Side-chain substitutions in a minibinder against a DUF3168 domain-containing protein

The target was a DUF3168 domain-containing protein from a Caulobacteraceae bacterium.

Target sequence: MSLPEAPEAFLFQRLTSQTAVSSLVGQRVFPLIAPTGTPLPLVVFQRTNVDRPRSLTGNVGNPVVTLQLTTYGTSYTSVKQIARAVRLAVDNWTGTTANVTIQRTTITGESDGVEMPQDDQMLPYYTVEQTYDFRINEAT

Starting binder sequence: SLSFRDLRRLIREFQGDKEFRKLLEKLSKEYLKLIKKYAKAPDDDDDDDDLDEFIEEFIEFFEKMYEELEKLMDKLMN

Structure prediction before any mutation:
């Protein structure tokens, strides 16, 4: 049984409802890859891990879902500003819906990058990759 | 089942594949339609019901997306 994607839905809702983030990226928050031609800045997210702890009585309903968020921007300063707004919105957060509870989110990594397009006439773009663990209570 | 490492590899290695691009375009259209439905002006009286519905539809989209990507991965990797 795959773990439902409530963390991804919460992430989308959180990023697009928090003005500090949505004023910078609008609704340009996409799974995996942004559609071709989407303007910068934008955020892409991907699930990268699910950790399911066990107890002496069997499986517990408290998995940790890891999401990787990558912010793309046209300048280093702007991409860092967006990444900070994202962290403030997402880190240390809790929420409940559809019988799924996010007990806590924790940022576990952040790294900056620059990508050089294959087309030499295009300018480089900047990235900030952030990793978040979402501790979930599946049982309701 | 599709591992997350395999998914990243699929995206990286098959960005130029015609069938993969067609699937991504299809999924992107469905995703944009979903989020546009919930980006309409907020209705104060129905916010809780709209959020729960959005969460359920969002989850259903992801289950479909992973299922479709797994099928394509099996086809391209076999």
């Amino acid at each position: 049984m795959s773990l439902p994607e409530a963390p991804e839905a919460f992430l989308f809702q959180r990023l697009t409802s928090q003005t500090a983030v949505s004023s910078l990226v609008g609704q340009r928050v996409f799974p995996l890859i942004a559609p071709t031609g989407t303007p910068l800045p934008l955020v892409v997210f991907q699930r990268t891990n699910v950790d399911r702890p066990r107890s002496l009585t069997g499986n517990v309903g408290n998995p940790v879902v890891t999401l990787q968020l990558t912010t793309y921007g046209t300048s280093y300063t702007s991409v860092k500003q967006i990444a900070r707004a994202v962290r403030l919105a997402v880190d240390n957060w809790t929420g409940t819906t559809a019988n799924v509870t996010i007990q806590r989110t924790t940022i576990t990594g952040e790294s900056d990058g620059v990508e050089m397009p294959q087309d030499d006439q295009m300018l480089p773009y900047y990235t900030v990759e952030q990793t978040y663990d979402f501790r979930i209570n599946e049982a309701t | 089942s599709l591992s997350f490492r395999d998914l990243r590899r699929l995206i990286r290695e098959f960005q130029g594949d015609k069938e993969f691009r067609k699937l991504l375009e299809k999924l992107s259209k469905e995703y944009l339609k979903l989020i546009k439905k919930y980006a309409k002006a907020p209705d104060d009286d129905d916010d809780d019901d709209d959020l729960d519905e959005f969460i359920e539809e969002f989850i259903e989209f992801f289950e479909k997306m992973y299922e479709e990507l797994e099928k394509l991965m099996d086809k391209l990797m076999n």

All structures and binding changes described here were predicted by computation, not observed in experiments.

1. The first step combined three binder substitutions: F to L at position 4, L to P at position 24, and Y to F at position 31. In helix 1, F4 lay against target R47 and T48. In helix 2, L24 grazed target I33, while Y31 touched target F30 and P31 and hydrogen-bonded to the V29 backbone. Predicted binding showed a large loss relative to the starting design, which remained the running best. The variant could not be placed reliably on the target. Proline may have distorted its helix, and phenylalanine lacks the hydrogen-bonding hydroxyl, but the effects could not be separated.

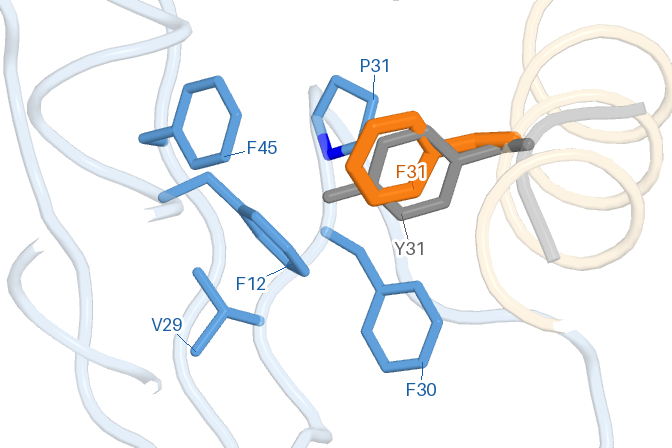
Y to F at position 31, with the old side chain gray, the new one orange, and target F12, V29, F30, P31 and F45 blue. Here and below, any dashes link polar atoms that lie close in one sampled model; a bond that most other predictions lack is treated as absent in the text.

2. L to Q at position 7 replaced a helix 1 residue that rested on target L32. In the prediction, the mutant looked like a setback. No dependable binding arrangement emerged; a polar amide was probably a poor partner for the target's leucine.

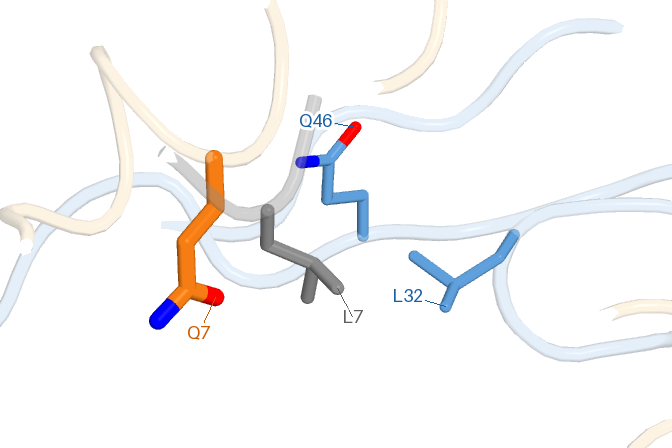
L to Q at position 7, beside target L32 and Q46.

3. F to W at position 62 altered a helix 3 residue that contacted target E5, E8, P31 and F45. In terms of modelled binding, this made the binder far inferior to the running best. Its placement became uncertain, perhaps because the larger indole could not fit the space occupied by the phenyl ring.

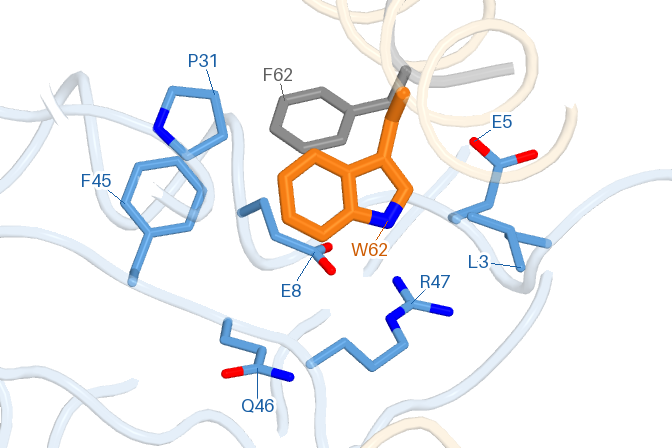
F to W at position 62, with target residues including E5, E8, P31 and F45.

4. F to Y at position 4 added a hydroxyl to the ring lying against target R47 and T48. The variant was predicted to bind better and became the running best. Y4 kept both contacts, reached target N49, and formed a backbone hydrogen bond with target Q46. Tyrosine plausibly suited this polar stretch of strand by preserving aromatic packing while offering a polar tip.

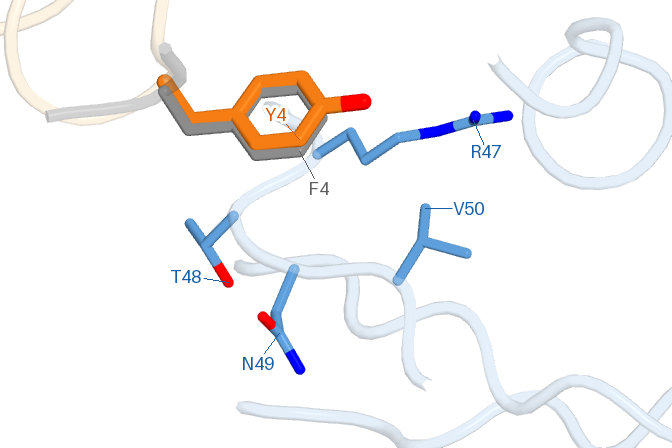
F to Y at position 4, alongside target R47, T48, N49 and V50.

5. This step joined R to Q at position 5, Y to F at position 31, and E to I at position 56. R5 and E56 had no consistent target partners; Y31 touched target F12, F30 and P31 and hydrogen-bonded to the V29 backbone. Together, the substitutions were predicted to disfavor complex formation. F31 retained the packing without the hydrogen bond, a likely cost, although the other two changes could have contributed.

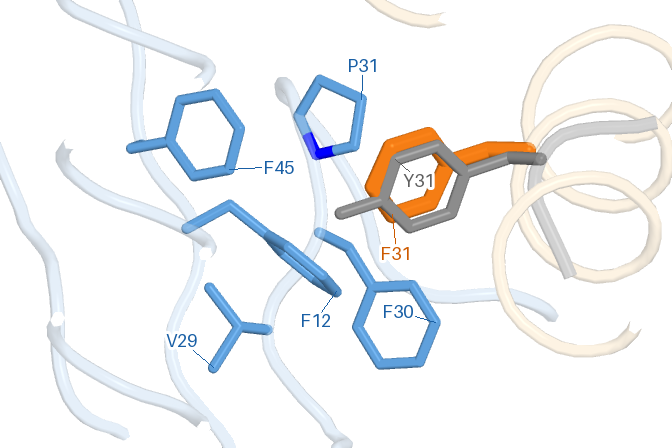
Y to F at position 31, among target F12, V29, F30, P31 and F45.

6. I to A at position 59 shortened a helix 3 side chain that covered target P4, E5 and A6. Computed affinity went down. A59 only brushed target E5, and binder Y66 lost its contact with that residue. A methyl group was presumably too small to cover this patch.

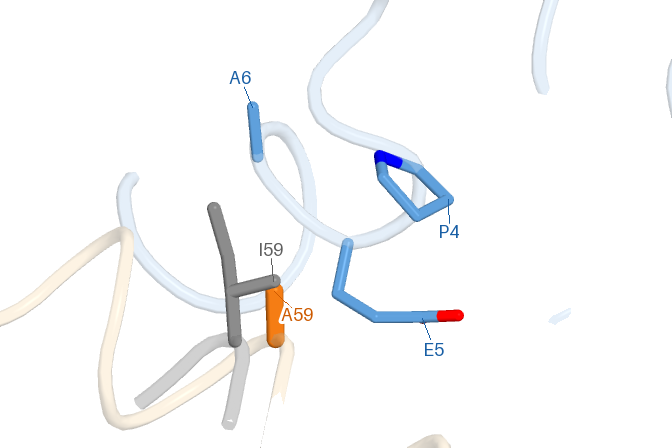
I to A at position 59, near target P4, E5 and A6.

7. S to V at position 28, I to Y at position 35, and F to Y at position 58 came together. S28 had touched target P35, I35 target F12, and F58 target E8, A9 and F12. When binding was modelled, the result was a large loss against the running best, with no trustworthy docked structure. Two tyrosines may have crowded target F12, but no single substitution could be blamed.

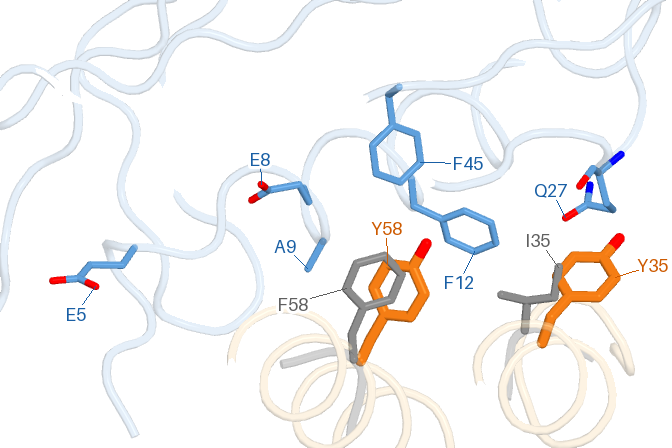
F to Y at position 58 and I to Y at position 35, with target residues including E8, A9, F12 and Q27.

8. F to M at position 58 exchanged the ring on target E8, A9 and F12 for a flexible thioether chain. The modelled mutant looked like an improvement and was carried forward. M58 touched target A9 and F12. Binder Y66 gained a hydrogen bond to target E8 and binder Y31 settled against target V29, while binder I59 left target P4. The slimmer nonpolar side chain may have let its neighbors seat more comfortably.

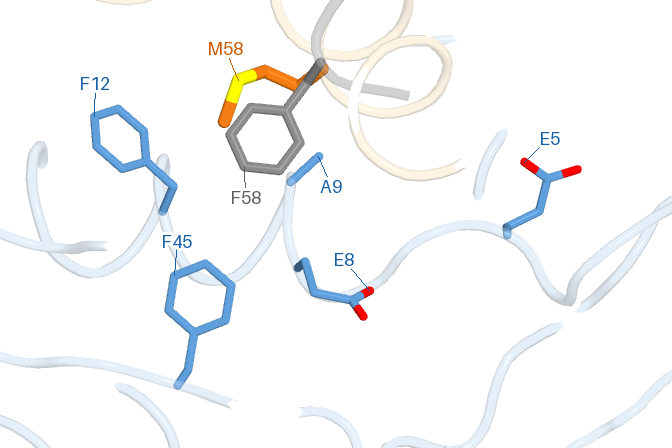
F to M at position 58, beside target E5, E8, A9, F12 and F45.

9. I to L at position 55 moved the branch point of a helix 3 residue nestled among target A9, F10, Q13, T97 and A98. For predicted binding, this left the design far inferior to the running best. L55 no longer reached target Q13 or A98, and binder I11 lost target I33, although binder Y4 picked up a backbone hydrogen bond with target Q46. The site apparently depended on isoleucine's shape as well as its hydrophobicity.

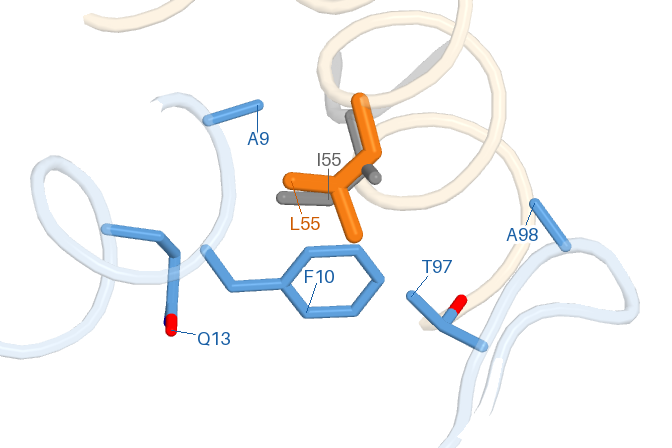
I to L at position 55, among target A9, F10, Q13, T97 and A98.

10. This step combined R to N at position 8, I to L at position 59, and E to F at position 60. R8 had skimmed target Q46 and Q68, I59 touched target A6, and E60 had no regular partner. The variant was expected to bind better, and all three substitutions entered the running best. N8 hydrogen-bonded to target Q46, L59 contacted target A6, A9 and V100, and F60 met target L3. Binder Y4 gained a hydrogen bond to target R47, whereas binder Y31 and M58 lost target F12, and binder M65 lost target P31. Both the hydrogen bonds and the wider nonpolar coverage could have helped, so the credit belonged to the group.

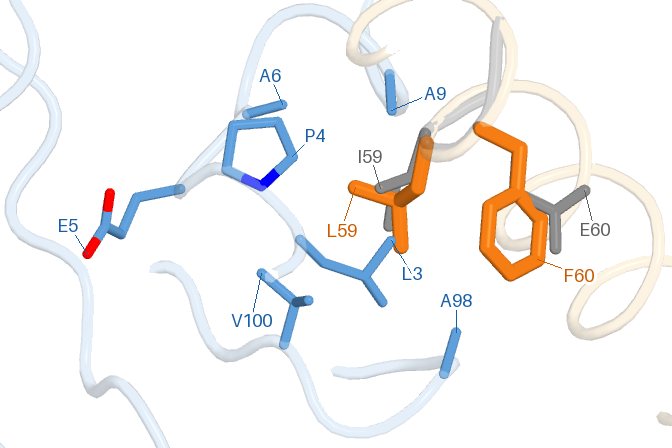
I to L at position 59 and E to F at position 60, with target residues including L3, A6, A9 and V100.

11. L to A at position 59 trimmed the side chain spanning target A6, A9 and V100. By prediction, this disfavored complex formation. A59 lost target V100 and scarcely reached A6 and A9. Some contacts formed elsewhere, but binder Y4 lost its hydrogen bond to target R47. As in step 6, the position seemed to need nonpolar bulk.

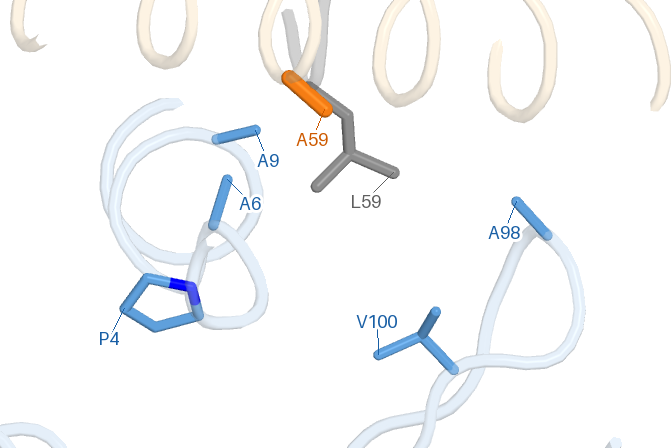
L to A at position 59, near target P4, A6, A9, A98 and V100.

12. L to N at position 2, R to Q at position 5, and D to E at position 74 changed residues in the opening loop, helix 1 and helix 3, none in steady contact with the target. Predicted affinity fell sharply. N2 hydrogen-bonded to target N49, and Q5 grazed target T48 and N49. Meanwhile binder Y4 lost target N49, and binder Q15 and F20 lost target I33. The new polar contacts may have come at the expense of packing, though no substitution was isolated.

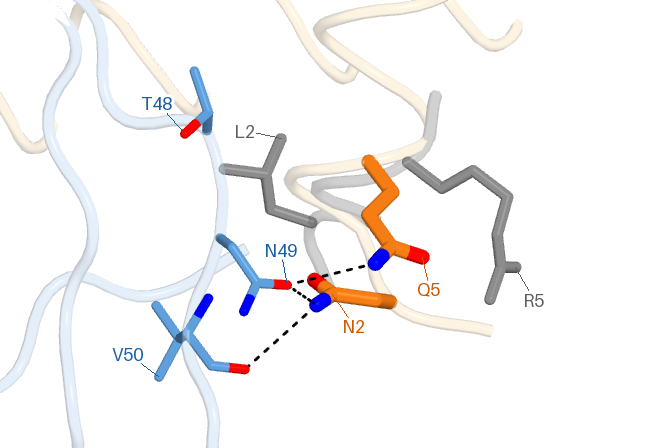
L to N at position 2 and R to Q at position 5, near target T48, N49 and V50, with the old binder superimposed on the new pose.

13. Y to F at position 31, now alone, changed the residue that lay on target V29, F30 and P31 and hydrogen-bonded to the V29 backbone. The computed result for binding was a large loss relative to the running best. F31 touched target F12, F30 and P31 but made no hydrogen bond. Despite new contacts elsewhere, binder I11, Q15 and F20 all left target I33. The hydroxyl probably helped hold the binder in register.

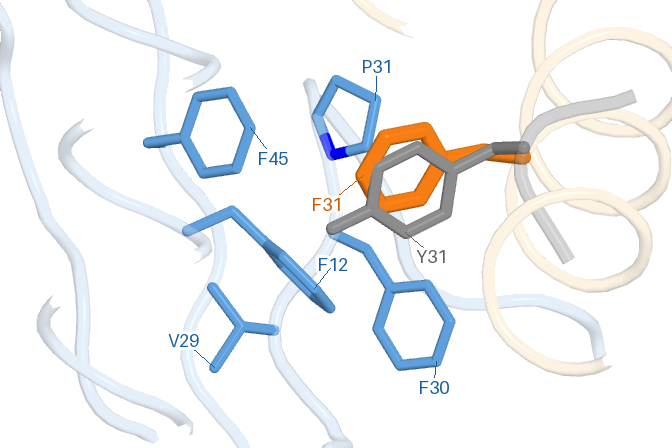
Y to F at position 31, beside target F12, V29, F30, P31 and F45.

14. N to F at position 8 put a ring in place of the helix 1 amide that hydrogen-bonded to target Q46. In the model, this looked like a major setback. F8 lay against target L32, Q46 and R47, but the hydrogen bond vanished, binder Y4 lost target N49, and binder I11 and Q15 lost target I33. The rigid ring may have displaced the helix.

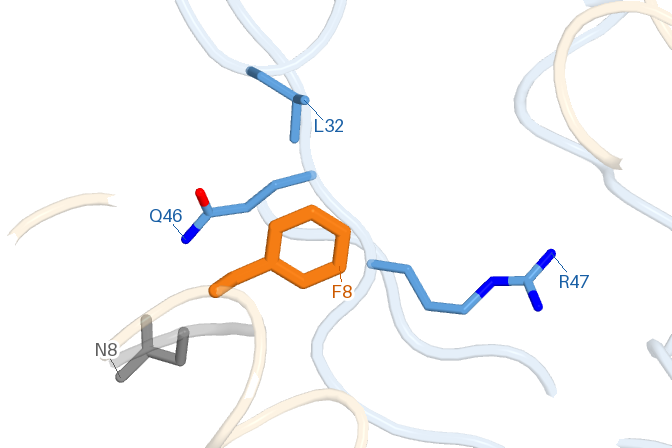
N to F at position 8, beside target L32, Q46 and R47.

15. S to N at position 28 enlarged a helix 2 residue in marginal contact with target P35. In terms of predicted binding, the variant was on par with the running best, and it was not retained. N28 sat more fully against target P35, and binder D52 gained packing with target T97, but these contacts apparently added little.

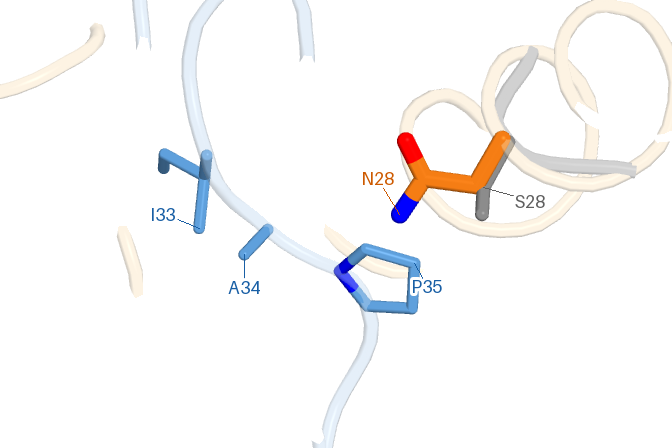
S to N at position 28, near target I33, A34 and P35.

16. M to D at position 65 replaced a helix 3 residue that leaned on target L32. The variant was predicted to bind far worse. D65 found no stable partner, and the binder adopted a different pose. A short, charged side chain, costly to strip of water, was probably ill suited to this nonpolar spot.

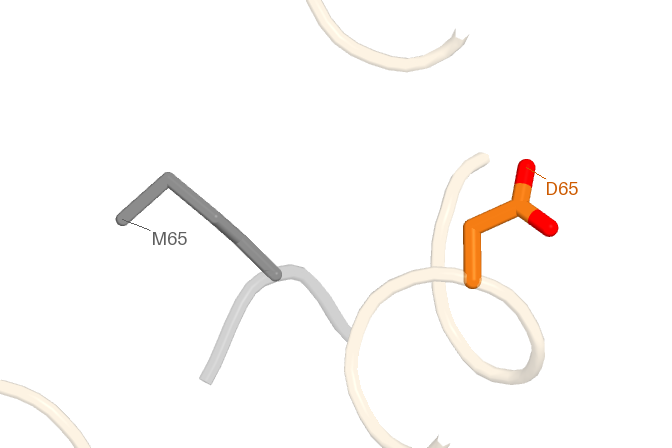
M to D at position 65, with the old binder superimposed on the new pose and no target residue near enough to draw.

17. E to K at position 63 reversed the charge of a helix 3 residue touching target L3 and P4. The substitution was computed to disfavor complex formation. K63 made only glancing contact with target M1, so lost packing may explain the decline.

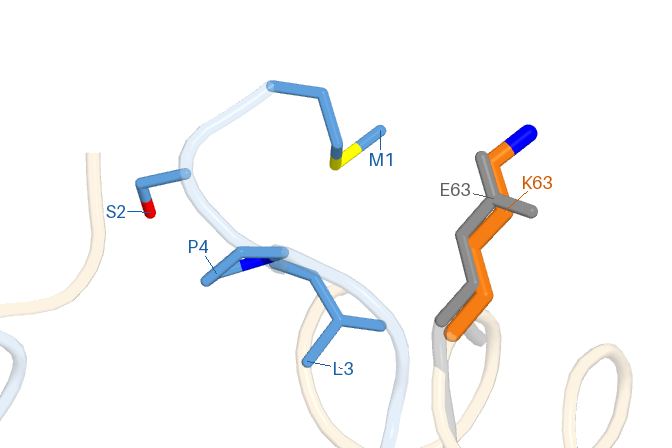
E to K at position 63, near target M1, S2, L3 and P4.

18. I to L at position 35 reshaped the helix 2 side chain resting on target F12. Modelled affinity dropped steeply. L35 still touched target F12, while binder Y31 lost its packing against target V29 and binder R12 gained a salt bridge with target E129. These contacts did not explain so large a loss.

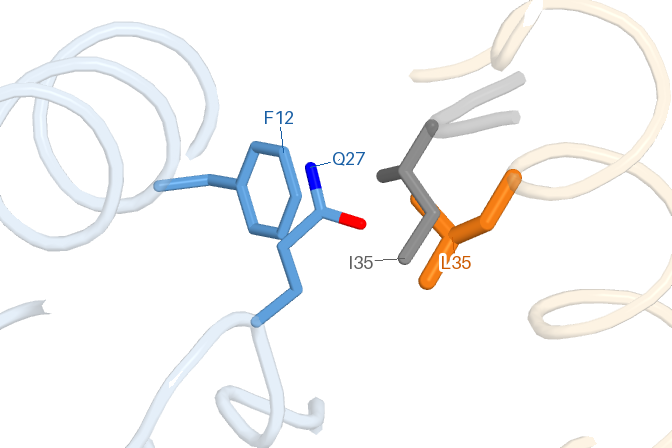
I to L at position 35, beside target F12 and Q27.

19. Y to M at position 31 put a flexible chain where tyrosine contacted target V29, F30 and P31 and hydrogen-bonded to the V29 backbone. Predicted binding showed a large loss against the running best. M31 touched only target F12 and P31. Some neighboring contacts formed, but binder Q15 lost target I33 and binder M65 lost target L32. As with phenylalanine, nonpolar contact seemed unable to replace the hydrogen bond.

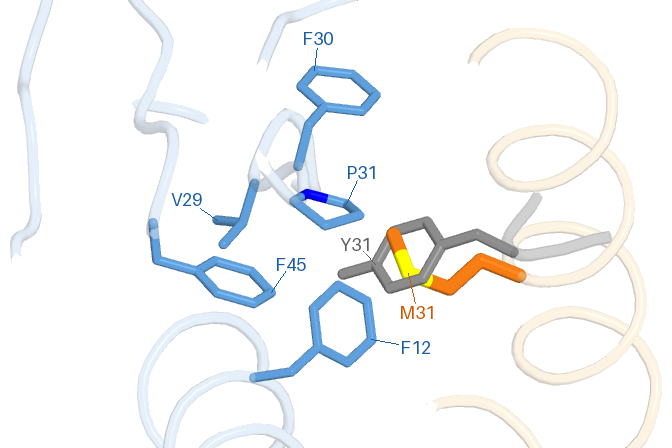
Y to M at position 31, among target F12, V29, F30, P31 and F45.

The best design overall came from step 10 and carried the substituted residues Y4, N8, M58, L59 and F60. It was predicted to bind far better than the starting design, with a confidently modelled interface.

Final binder sequence: SLSYRDLNRLIREFQGDKEFRKLLEKLSKEYLKLIKKYAKAPDDDDDDDDLDEFIEEMLFFFEKMYEELEKLMDKLMN

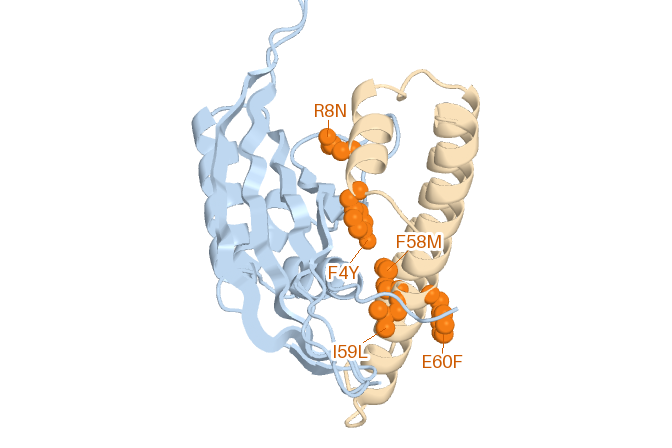
The final complex, with the target pale blue, the binder pale orange, and side chains that differ from the start as orange spheres.

The predictions favored a largely nonpolar interface supported by well-placed hydrogen bonds. Binder position 31 was best served by tyrosine, bonded to the target V29 backbone, and position 4 by tyrosine along target R47 to V50. Along the target helix bearing A9 and F12, they favored isoleucine at binder positions 35 and 55, methionine at 58, a bulky aliphatic residue at 59, and phenylalanine at 62. Leucine at 7 and methionine at 65 suited the region around target L32. Asparagine at 8, facing target Q46, and phenylalanine at 60, facing target L3, belonged to a favorable combination with leucine at 59.

The same predictions argued against losing the hydroxyl at binder position 31, shrinking 59, and placing phenylalanine at 8, tryptophan at 62, lysine at 63, or polar side chains at 7 and 65. Even exchanging isoleucine for leucine at 35 or 55 carried a large predicted cost, suggesting that this target is sensitive to side-chain shape as well as chemical class.